Antibody Fv design against an N-acetyltransferase domain-containing protein from a viral metagenome

Target, whose residues carry no prefix: MNIGTPSTYTQSKLIGTNSPTELKEGSYWMNIKENNEIVASLYVNPYNNTAYIIRDVFVSEKYRNKGYGSQLISGILEHLKLKNRSIYLYVDPKNIGAMKLYKKFNFKLIKSEGIWGDKYKFIP

Starting Fv, with heavy (H:) and light (L:) chains each numbered sequentially: VH: QVQLVQSGPEVKKPGASVKVSCKASGYTFTSFDISWVRQAPGQGLEWLGWIDPYDGETNYAQKFQGRVTMTTDTSTSTASMELRSLRSDDTAVYYCARVNLYFEGDYWLNFDEFYDPWGQGTLVTVSS VL: DIQMTQSPVSLSASVGDRVTITCRASQSVRRYVNWYQQKPGRAPKLLIYYASKRATGGPSRFSGRGSETEFSLTISSLQPEDFATYYCQQVFDYKWTFGQGTKLEIK

Computed backbone of the complex, before any changes:
């Protein structure tokens, strides 16, 4: 049994350290740290008066495929739950892993156009 | 080959409304947002708002809330901007621009947006 | 709203000069800054996007850099066709704003 594994430590750090921080004008920043290093982060900005858009989802290369993306999305969706607003994002259609992640969290594809990127929407 | 062609110049009196149109060609109209920007004589660029032709979502600059309406007609690939209750300081060249996406970097989302192309501009003159 | 402040407001320079125009954001905009060139009577034209990427087909003498709140556009060797007004733009939030412009004039 691996007590204090990176996954356990990351969960603790996310909950206690990295709650989304409201910036100016309804923008939010969220990060996850391992060993005092930011290993994952995202920004959420207002899209318009009725919705948000997710920007800059980042997971450090050596920490990929370890659940950090899921933690970021789950955390921000829970934090914004009471705002009751739609959330948009764009994804490069070549990024299959990111698309699977967003579909897992009930983001729906609303438009797709070749190399121009796919637009997804979360409806609360 | 991608083009945005705008309607011709307008002369209006204070209190009137103006509607500037922007016809797109050479690309799938519903795939890109259209942004509207104006430039008063001798002044800089001022953003008015954007519209997503796919679902009609808009965002207007606070200064123009209540006076501006942006619409699209997908059957003619045309975006329109209407500015109401005109004043002399609304005299400007009005531009439409196509909003492009750029995805930066590795396997996670970093994307930028930029205007390319721009329409040729529409001069709106408001005078009594 | 995020304000973008350009410096200088105007600049006189000679062909062959190296010039740098700066743009400061009132809050972090990460790297979401574009630069446009506008000649009199013409629509603006994209030069730089994502702080440092040159537009397709753009001259290599234009370079951009910066992140967060401080950005610059550099023209390494000014050409006659570069006398124009230059605008930065932030696209971090979906209320996209321009700097006030920098007019580059022939000396």
């Amino acid at each position: 049994m691996n007590i204090g594994t990176p996954s356990t430590y990351t969960q603790s750090k996310l909950i206690g350290t990295n709650s989304p921080t409201e910036l100016k004008e309804g923008s939010y920043w969220m990060n996850i740290k391992e060993n005092n290093e930011i290993v994952a982060s995202l920004y959420v900005n207002p899209y318009n008066n009725t919705a948000y858009i997710i920007r800059d989802v980042f997971v450090s290369e050596k920490y990929r495929n370890k659940g950090y993306g899921s933690q970021l999305i789950s955390g921000i969706l829970e934090h914004l739950k009471l705002k009751n607003r739609s959330i948009y994002l764009y994804v490069d259609p070549k990024n299959i892993g990111a698309m699977k992640l967003y579909k897992k969290f009930n983001f729906k594809l609303i438009k797709s156009e070749g190399i121009w990127g796919d637009k997804y929407k979360f409806i609360p | 080959q991608v083009q945005l062609v705008q309607s011709g110049p307008e002369v209006k009196k204070p209190g009137a409304s103006v509607k500037v149109s922007c016809k797109a060609s050479g690309y799938t109209f519903t795939s890109f947002d259209i942004s509207w920007v104006r430039q008063a004589p001798g002044q800089g660029l001022e953003w008015l708002g954007w519209i997503d032709p796919y679902d009609g979502e808009t965002n207007y600059a606070q200064k123009f809330q209540g006076r501006v309406t942006m619409t699209t007609d997908t059957s003619t690939s045309t975006a329109s901007m209407e500015l109401r209750s005109l004043r002399s300081d609304d005299t400007a060249v009005y531009y439409c621009a196509r909003v492009n996406l750029y995805f930066e970097g590795d396997y996670w989302l970093n994307f930028d947006e930029f205007y390319d192309p721009w329409g040729q501009g529409t001069l709106v003159t408001v005078s009594s | 709203d995020i304000q973008m402040t350009q410096s200088p407001v105007s600049l006189s320079a000679s062909v062959g000069d190296r010039v740098t125009i700066t743009c400061r954001a009132s809050q972090s905009v990460r790297r979401y800054v574009n630069w446009y060139q506008q000649k009199p009577g013409r629509a603006p034209k994209l030069l730089i996007y994502y702080a440092s990427k040159r537009a397709t087909g753009g001259p290599s003498r234009f370079s951009g850099r910066g992140s967060e709140t401080e950005f610059s556009l550099t023209i390494s060797s000014l050409q006659p066709e570069d006398f124009a007004t230059y605008y930065c733009q932030q696209v971090f939030d979906y209320k996209w704003t321009f700097g006030q412009g920098t007019k580059l004039e022939i000396k």

Nothing here is measured; all structures and effects on binding are model predictions.

1. This candidate changes H:Phe103 to Tyr and H:Tyr107 to Trp, both in CDR-H3. In the parent, H:Phe103 rests against Tyr90, Val91, Asp92 and Gly117, and the H:Tyr107 backbone hydrogen-bonds to Asn95. The variant is predicted to bind worse and is dropped. H:Tyr103 touches only Asp92, H:Trp107 trades the bond for packing, and H:Thr30 loses its backbone bond to Lys111. The added hydroxyl may fit poorly, though either mutation could be responsible.

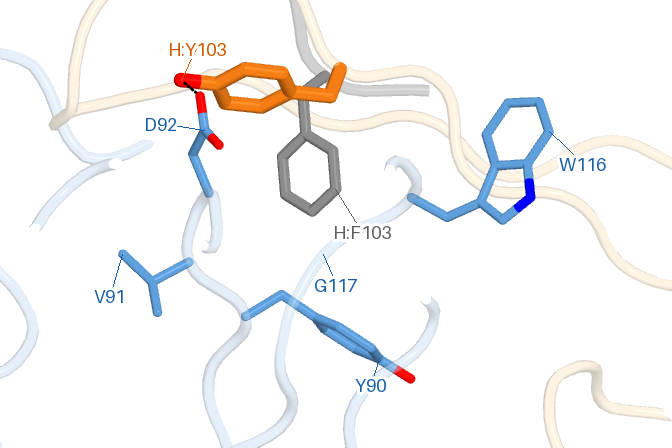
H:Phe103 to Tyr near Tyr90, Val91, Asp92 and Gly117, with the old side chain gray, the new one orange and target residues blue. Each close-up shows one of several predicted models, with close polar atoms joined by dashes; the text follows the consensus of the predictions, so the two can differ.

2. Next come H:Asp52 to Gly, H:Asp106 to Gly and H:Leu109 to Phe. H:Asp52, in CDR-H2, forms salt bridges with Lys111 and Lys119, and H:Asp106 with Arg64. H:Leu109 bonds backbone to backbone with Asp56 and contacts Val57, Tyr90, Val91 and Tyr102. Modelled binding falls sharply, so the parent stays. Neither glycine holds a steady contact, and H:Phe109 remains among hydrophobic residues but loses the Asp56 bond. Removing acids that face basic residues is a plausible cause.

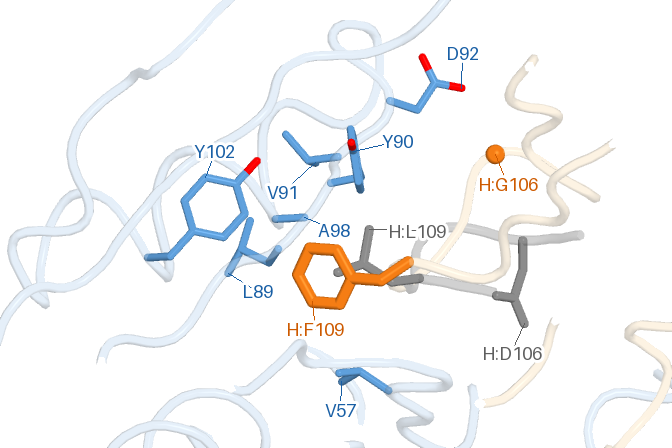
H:Leu109 to Phe and H:Asp106 to Gly, with Val57, Tyr90, Val91 and Tyr102.

3. H:Asp106 to Gly and H:Leu109 to Phe now appear alone, replacing the same Arg64 partner and hydrophobic side chain. The predicted stability of the complex is about unchanged, and the parent stays. H:Gly106 reaches Arg64 through its backbone, while H:Phe109 bonds to the Val57 backbone and touches Ala98 and Tyr102. The comparison with candidate 2 attributes that large loss to H:Asp52 to Gly, probably because the lysines lose their counter-charge.

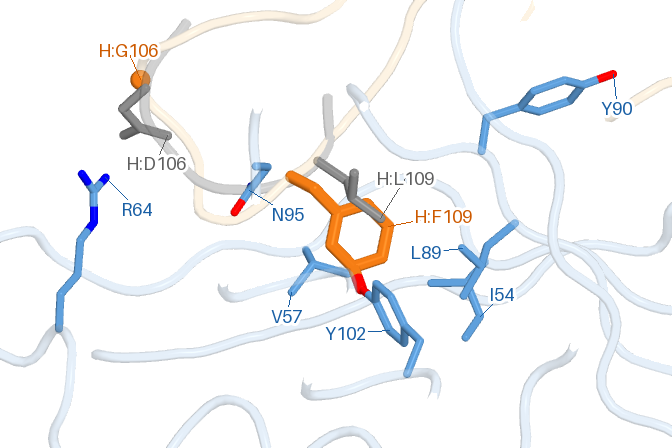
H:Leu109 to Phe and H:Asp106 to Gly, with Val57, Arg64 and Tyr102.

4. The mutations are H:Asp33 to Gly, H:Tyr54 to Gly and H:Phe111 to Ala. H:Asp33 only grazes the target. H:Tyr54 lies against Ile110 and Lys111 and bonds to the Ile110 backbone; H:Phe111 lies against Arg55 and Tyr90, its backbone bonding to Arg55. Predicted affinity is severely compromised, and the candidate is set aside. The model cannot place it reliably, so new contacts are unknown. Stripping aromatic rings from separate patches may remove too much contact surface.

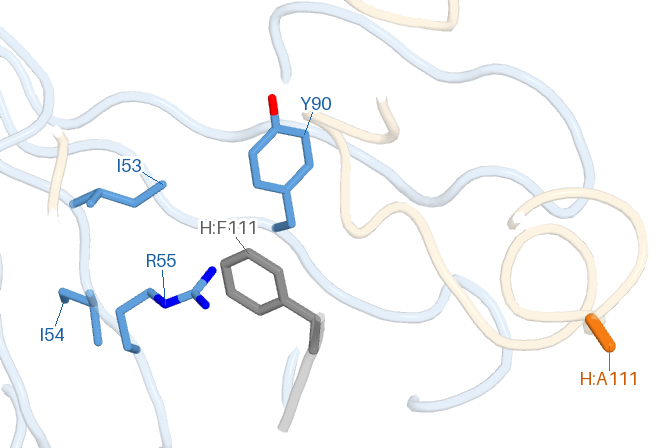
H:Phe111 to Ala, laid onto the parent's pose beside Ile53, Ile54, Arg55 and Tyr90.

5. H:Tyr54 to Asp joins L:Val91 to Met and L:Phe92 to His in CDR-L3. H:Tyr54 holds Ile110, the L:Val91 backbone bonds to Arg55, and L:Phe92 covers Tyr43 and Asn45. The calculation suggests much poorer binding, and the parent remains. H:Asp54 loses Ile110 and forms no salt bridge with neighbouring Lys111. The light-chain backbone bonds survive, but L:His92 gives up the packing, and Asp56 loses contacts with H:Leu109 and L:Tyr32. Lost aromatic packing may contribute on either chain.

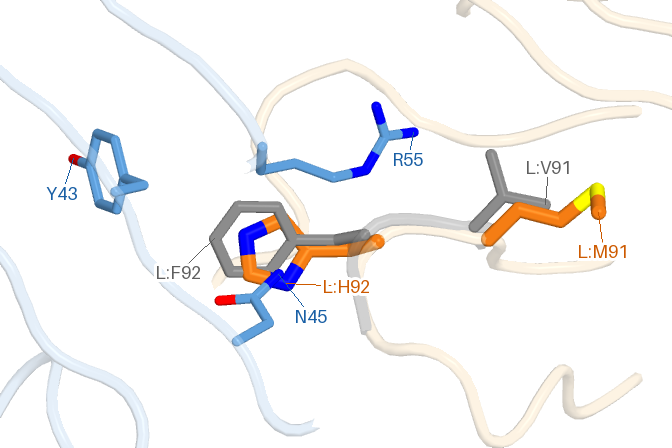
L:Phe92 to His and L:Val91 to Met, with Tyr43, Asn45 and Arg55.

6. This candidate pairs H:Thr28 to Phe with L:Tyr32 to Phe. H:Thr28 has no stable target contact, while L:Tyr32, in CDR-L1, sits against Arg55 and Asp56 and hydrogen-bonds to Asp56. The variant is expected to bind far worse and is discarded. H:Phe28 merely brushes Trp116; L:Phe32 keeps the packing without the bond. The missing hydroxyl is the likelier cause, since a carboxylate beside a ring benefits from a donor, but it is not isolated.

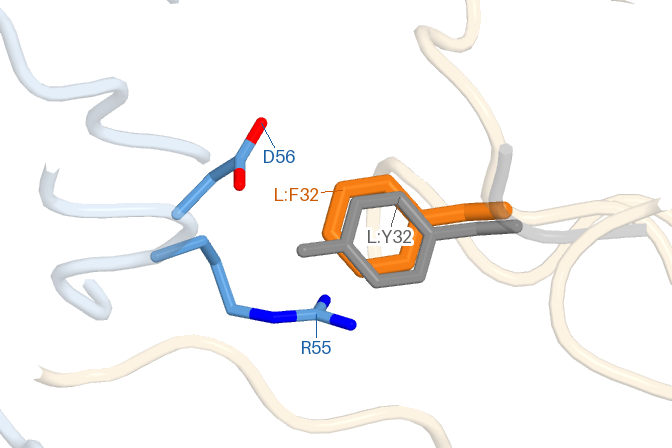
L:Tyr32 to Phe beside Arg55 and Asp56.

7. Here the mutations are H:Asn59 to Phe, H:Phe103 to Met and L:Tyr32 to Trp. H:Asn59 bonds to the Tyr47 backbone and touches Asn48; the others meet the Tyr90 patch and Asp56, respectively. Binding drops steeply in the model, and nothing carries forward. No trustworthy pose emerges. Losing polar partners and altering a fitted ring could each contribute.

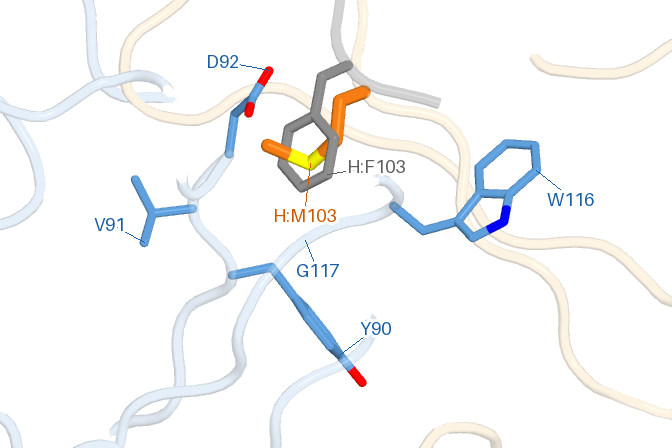
H:Phe103 to Met, with Tyr90, Val91, Asp92 and Gly117.

8. H:Val99 to Ile accompanies H:Trp108 to Thr in CDR-H3. H:Val99 makes no lasting target contact, whereas H:Trp108 spans Val57 and Val59 in a loop and Ala98 and Leu101 in a helix. The pair is predicted to destabilize the complex and is dropped. H:Ile99 stays out of contact, H:Thr108 only skims Asn95, and H:Leu109 loses its Asp56 bond, although H:Asn110 now touches Asp56. Threonine is probably too small and polar for this hydrophobic patch.

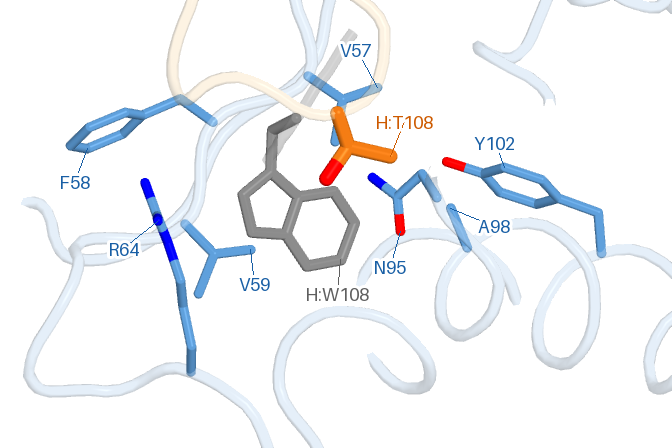
H:Trp108 to Thr, with Val57, Val59, Asn95 and Ala98.

9. H:Tyr54 to His and H:Thr58 to Ile both fall in CDR-H2, where the old residues bond to Ile110 and Asn48, respectively. Predicted affinity improves, and this becomes the parent. Those bonds persist, though H:His54 packs only against Lys111. H:Asp55 gains a salt bridge to Lys119, H:Glu57 reaches Tyr47, and H:Phe111 reaches Ile53. The loop may be better seated, but neither mutation can take sole credit.

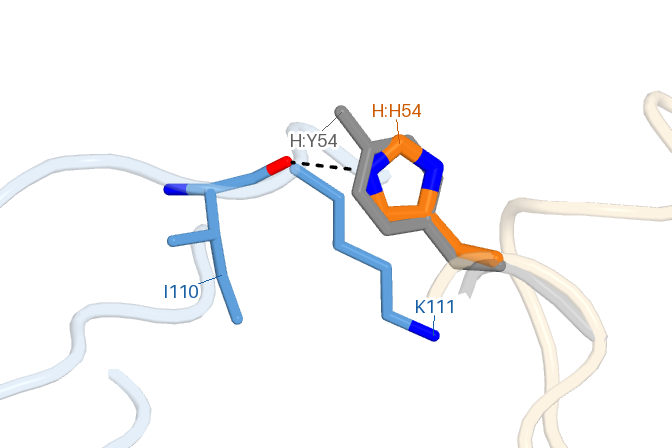
H:Tyr54 to His beside Ile110 and Lys111.

10. This candidate makes H:His54 to Trp and L:Tyr94 to Leu. H:His54 meets Ile110 and Lys111, while L:Tyr94 lies against Tyr47, Ile53 and Arg55. The model suggests poorer binding, so the parent is kept. H:Trp54 preserves the histidine's contacts, but L:Leu94 no longer reaches Arg55; L:Arg30 adds packing on Asp56. Leucine may cover this surface less well than a ring, although the contacts do not settle the cause.

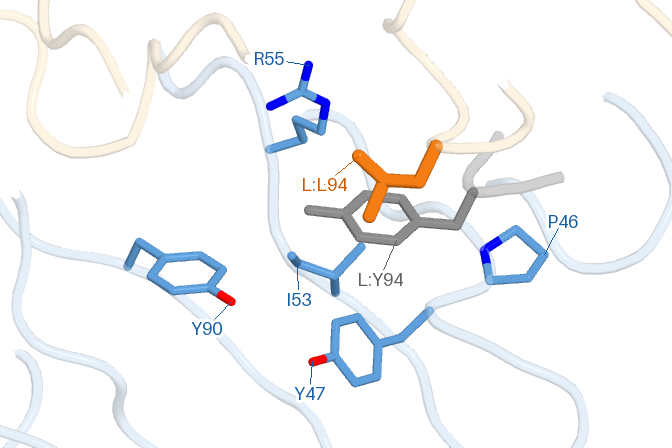
L:Tyr94 to Leu, with Tyr47, Ile53 and Arg55.

11. The mutations are H:Phe32 to Tyr, H:His54 to Ala and H:Asp55 to Glu. The old residues respectively touch Trp116, bond to Ile110 and pair with Lys119. This variant is predicted to bind worse and is rejected. H:Tyr32 keeps Trp116, and the longer H:Glu55 switches to Lys121, Tyr88 and Ile110. H:Ala54 cannot bond to Ile110, and H:Glu113 loses a salt bridge to Arg55. The new contacts apparently do not repay those lost.

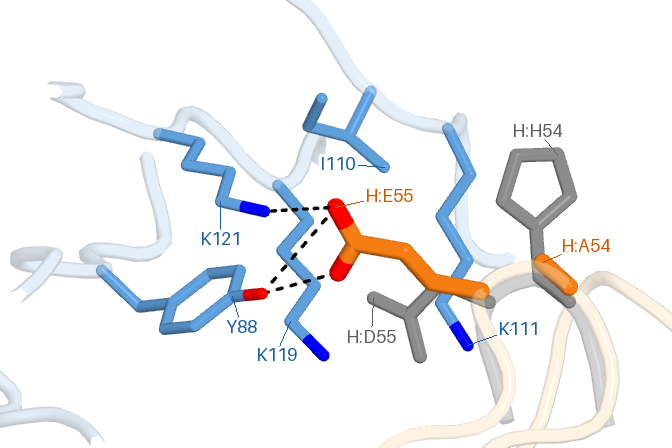
H:Asp55 to Glu and H:His54 to Ala, with Tyr88, Ile110, Lys119 and Lys121.

12. L:Arg30 to Lys is combined with L:Tyr32 to Phe. Both old residues engage Asp56, by salt bridge and hydrogen bond respectively, and L:Arg30 also rests on Tyr43. Modelled binding drops, and the parent stands. L:Lys30 keeps the salt bridge but leaves Tyr43, and L:Phe32 touches only Arg55. As in candidate 6, the hydroxyl seems to matter; arginine's flat guanidinium may also suit Tyr43 better.

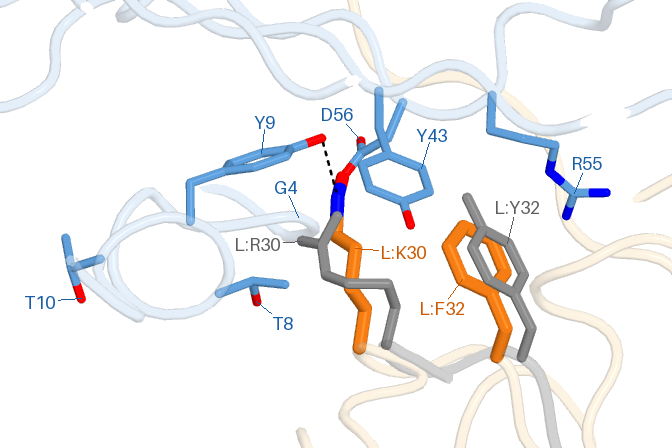
L:Arg30 to Lys and L:Tyr32 to Phe, with Tyr43, Arg55 and Asp56.

13. CDR-H3 receives H:Asp106 to Asn, H:Leu109 to Ala and H:Phe111 to Tyr. In this parent, H:Asp106 has no steady partner, H:Leu109 contacts Val57 and Tyr102, and H:Phe111 covers Ile53, Arg55 and Tyr90. The set is predicted to stabilize the complex and becomes the parent. H:Asn106 bonds to Arg64 through its backbone, H:Ala109 restores the Asp56 backbone bond, and H:Tyr111 adds a bond to the Ile54 backbone. Together they may fit the strand around Arg55 more closely.

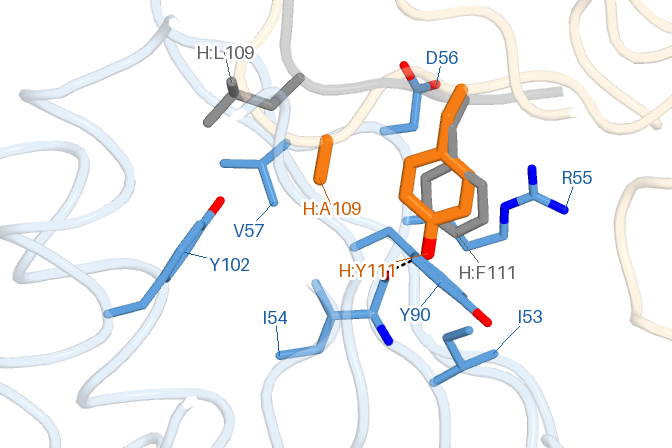
H:Leu109 to Ala and H:Phe111 to Tyr, with Ile54, Arg55, Asp56 and Val57.

14. This candidate carries H:Phe32 to His, in CDR-H1, and H:Asp112 to Asn, in CDR-H3. H:Phe32 rests on Trp116, and H:Asp112 is at the margin of Arg55. Expected affinity improves, and both mutations are kept. The replacements make the same contacts, while L:Tyr94 loses its packing on Arg55. These contacts do not explain the gain.

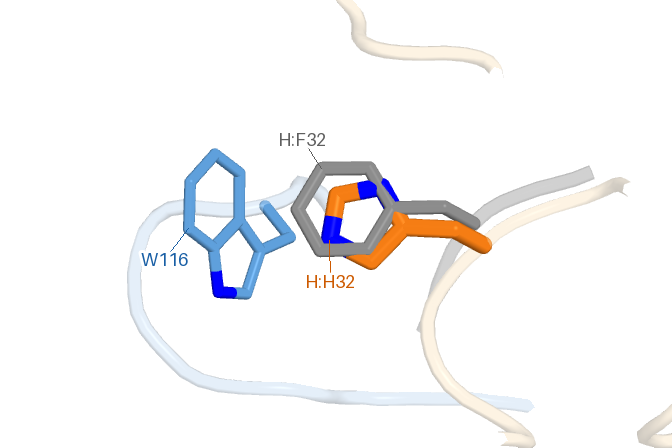
H:Phe32 to His beside Trp116.

The best design is candidate 14, which also carries the mutations of candidates 9 and 13. It has a confidently modelled interface and is predicted to bind far better than the starting Fv.

Final sequence: VH: QVQLVQSGPEVKKPGASVKVSCKASGYTFTSHDISWVRQAPGQGLEWLGWIDPHDGEINYAQKFQGRVTMTTDTSTSTASMELRSLRSDDTAVYYCARVNLYFEGNYWANYNEFYDPWGQGTLVTVSS VL: DIQMTQSPVSLSASVGDRVTITCRASQSVRRYVNWYQQKPGRAPKLLIYYASKRATGGPSRFSGRGSETEFSLTISSLQPEDFATYYCQQVFDYKWTFGQGTKLEIK

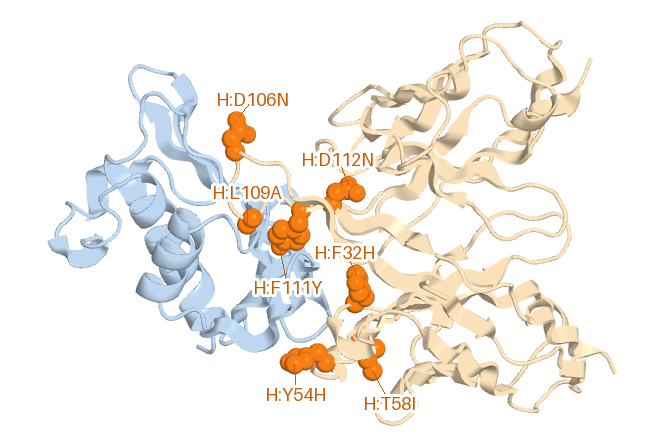
The final complex, with the target pale blue, the binder pale orange and side chains that differ from the start as orange spheres.

Against this target, the predictions favor an acid at H:52 facing Lys111 and Lys119, the best-isolated requirement. The other preferences come from combined mutations and are less certain. Nearby, they favor a ring that can bond to the Ile110 backbone at H:54, with His in the best design, and Asp at H:55. In CDR-H3, they favor Trp at H:108 for the hydrophobic patch, Phe at H:103 against Tyr90, and Tyr at H:111 along Ile53 to Arg55. H:109 can be small, keeping a backbone bond, and H:106 need not be charged. On the light chain, they favor L:Arg30 and L:Tyr32 around Asp56, and aromatic residues at L:92 and L:94 against Tyr43 and Tyr47. Avoid removing the H:52 charge, shrinking those rings, or substituting similar residues that lose a specific contact, such as Phe for L:Tyr32.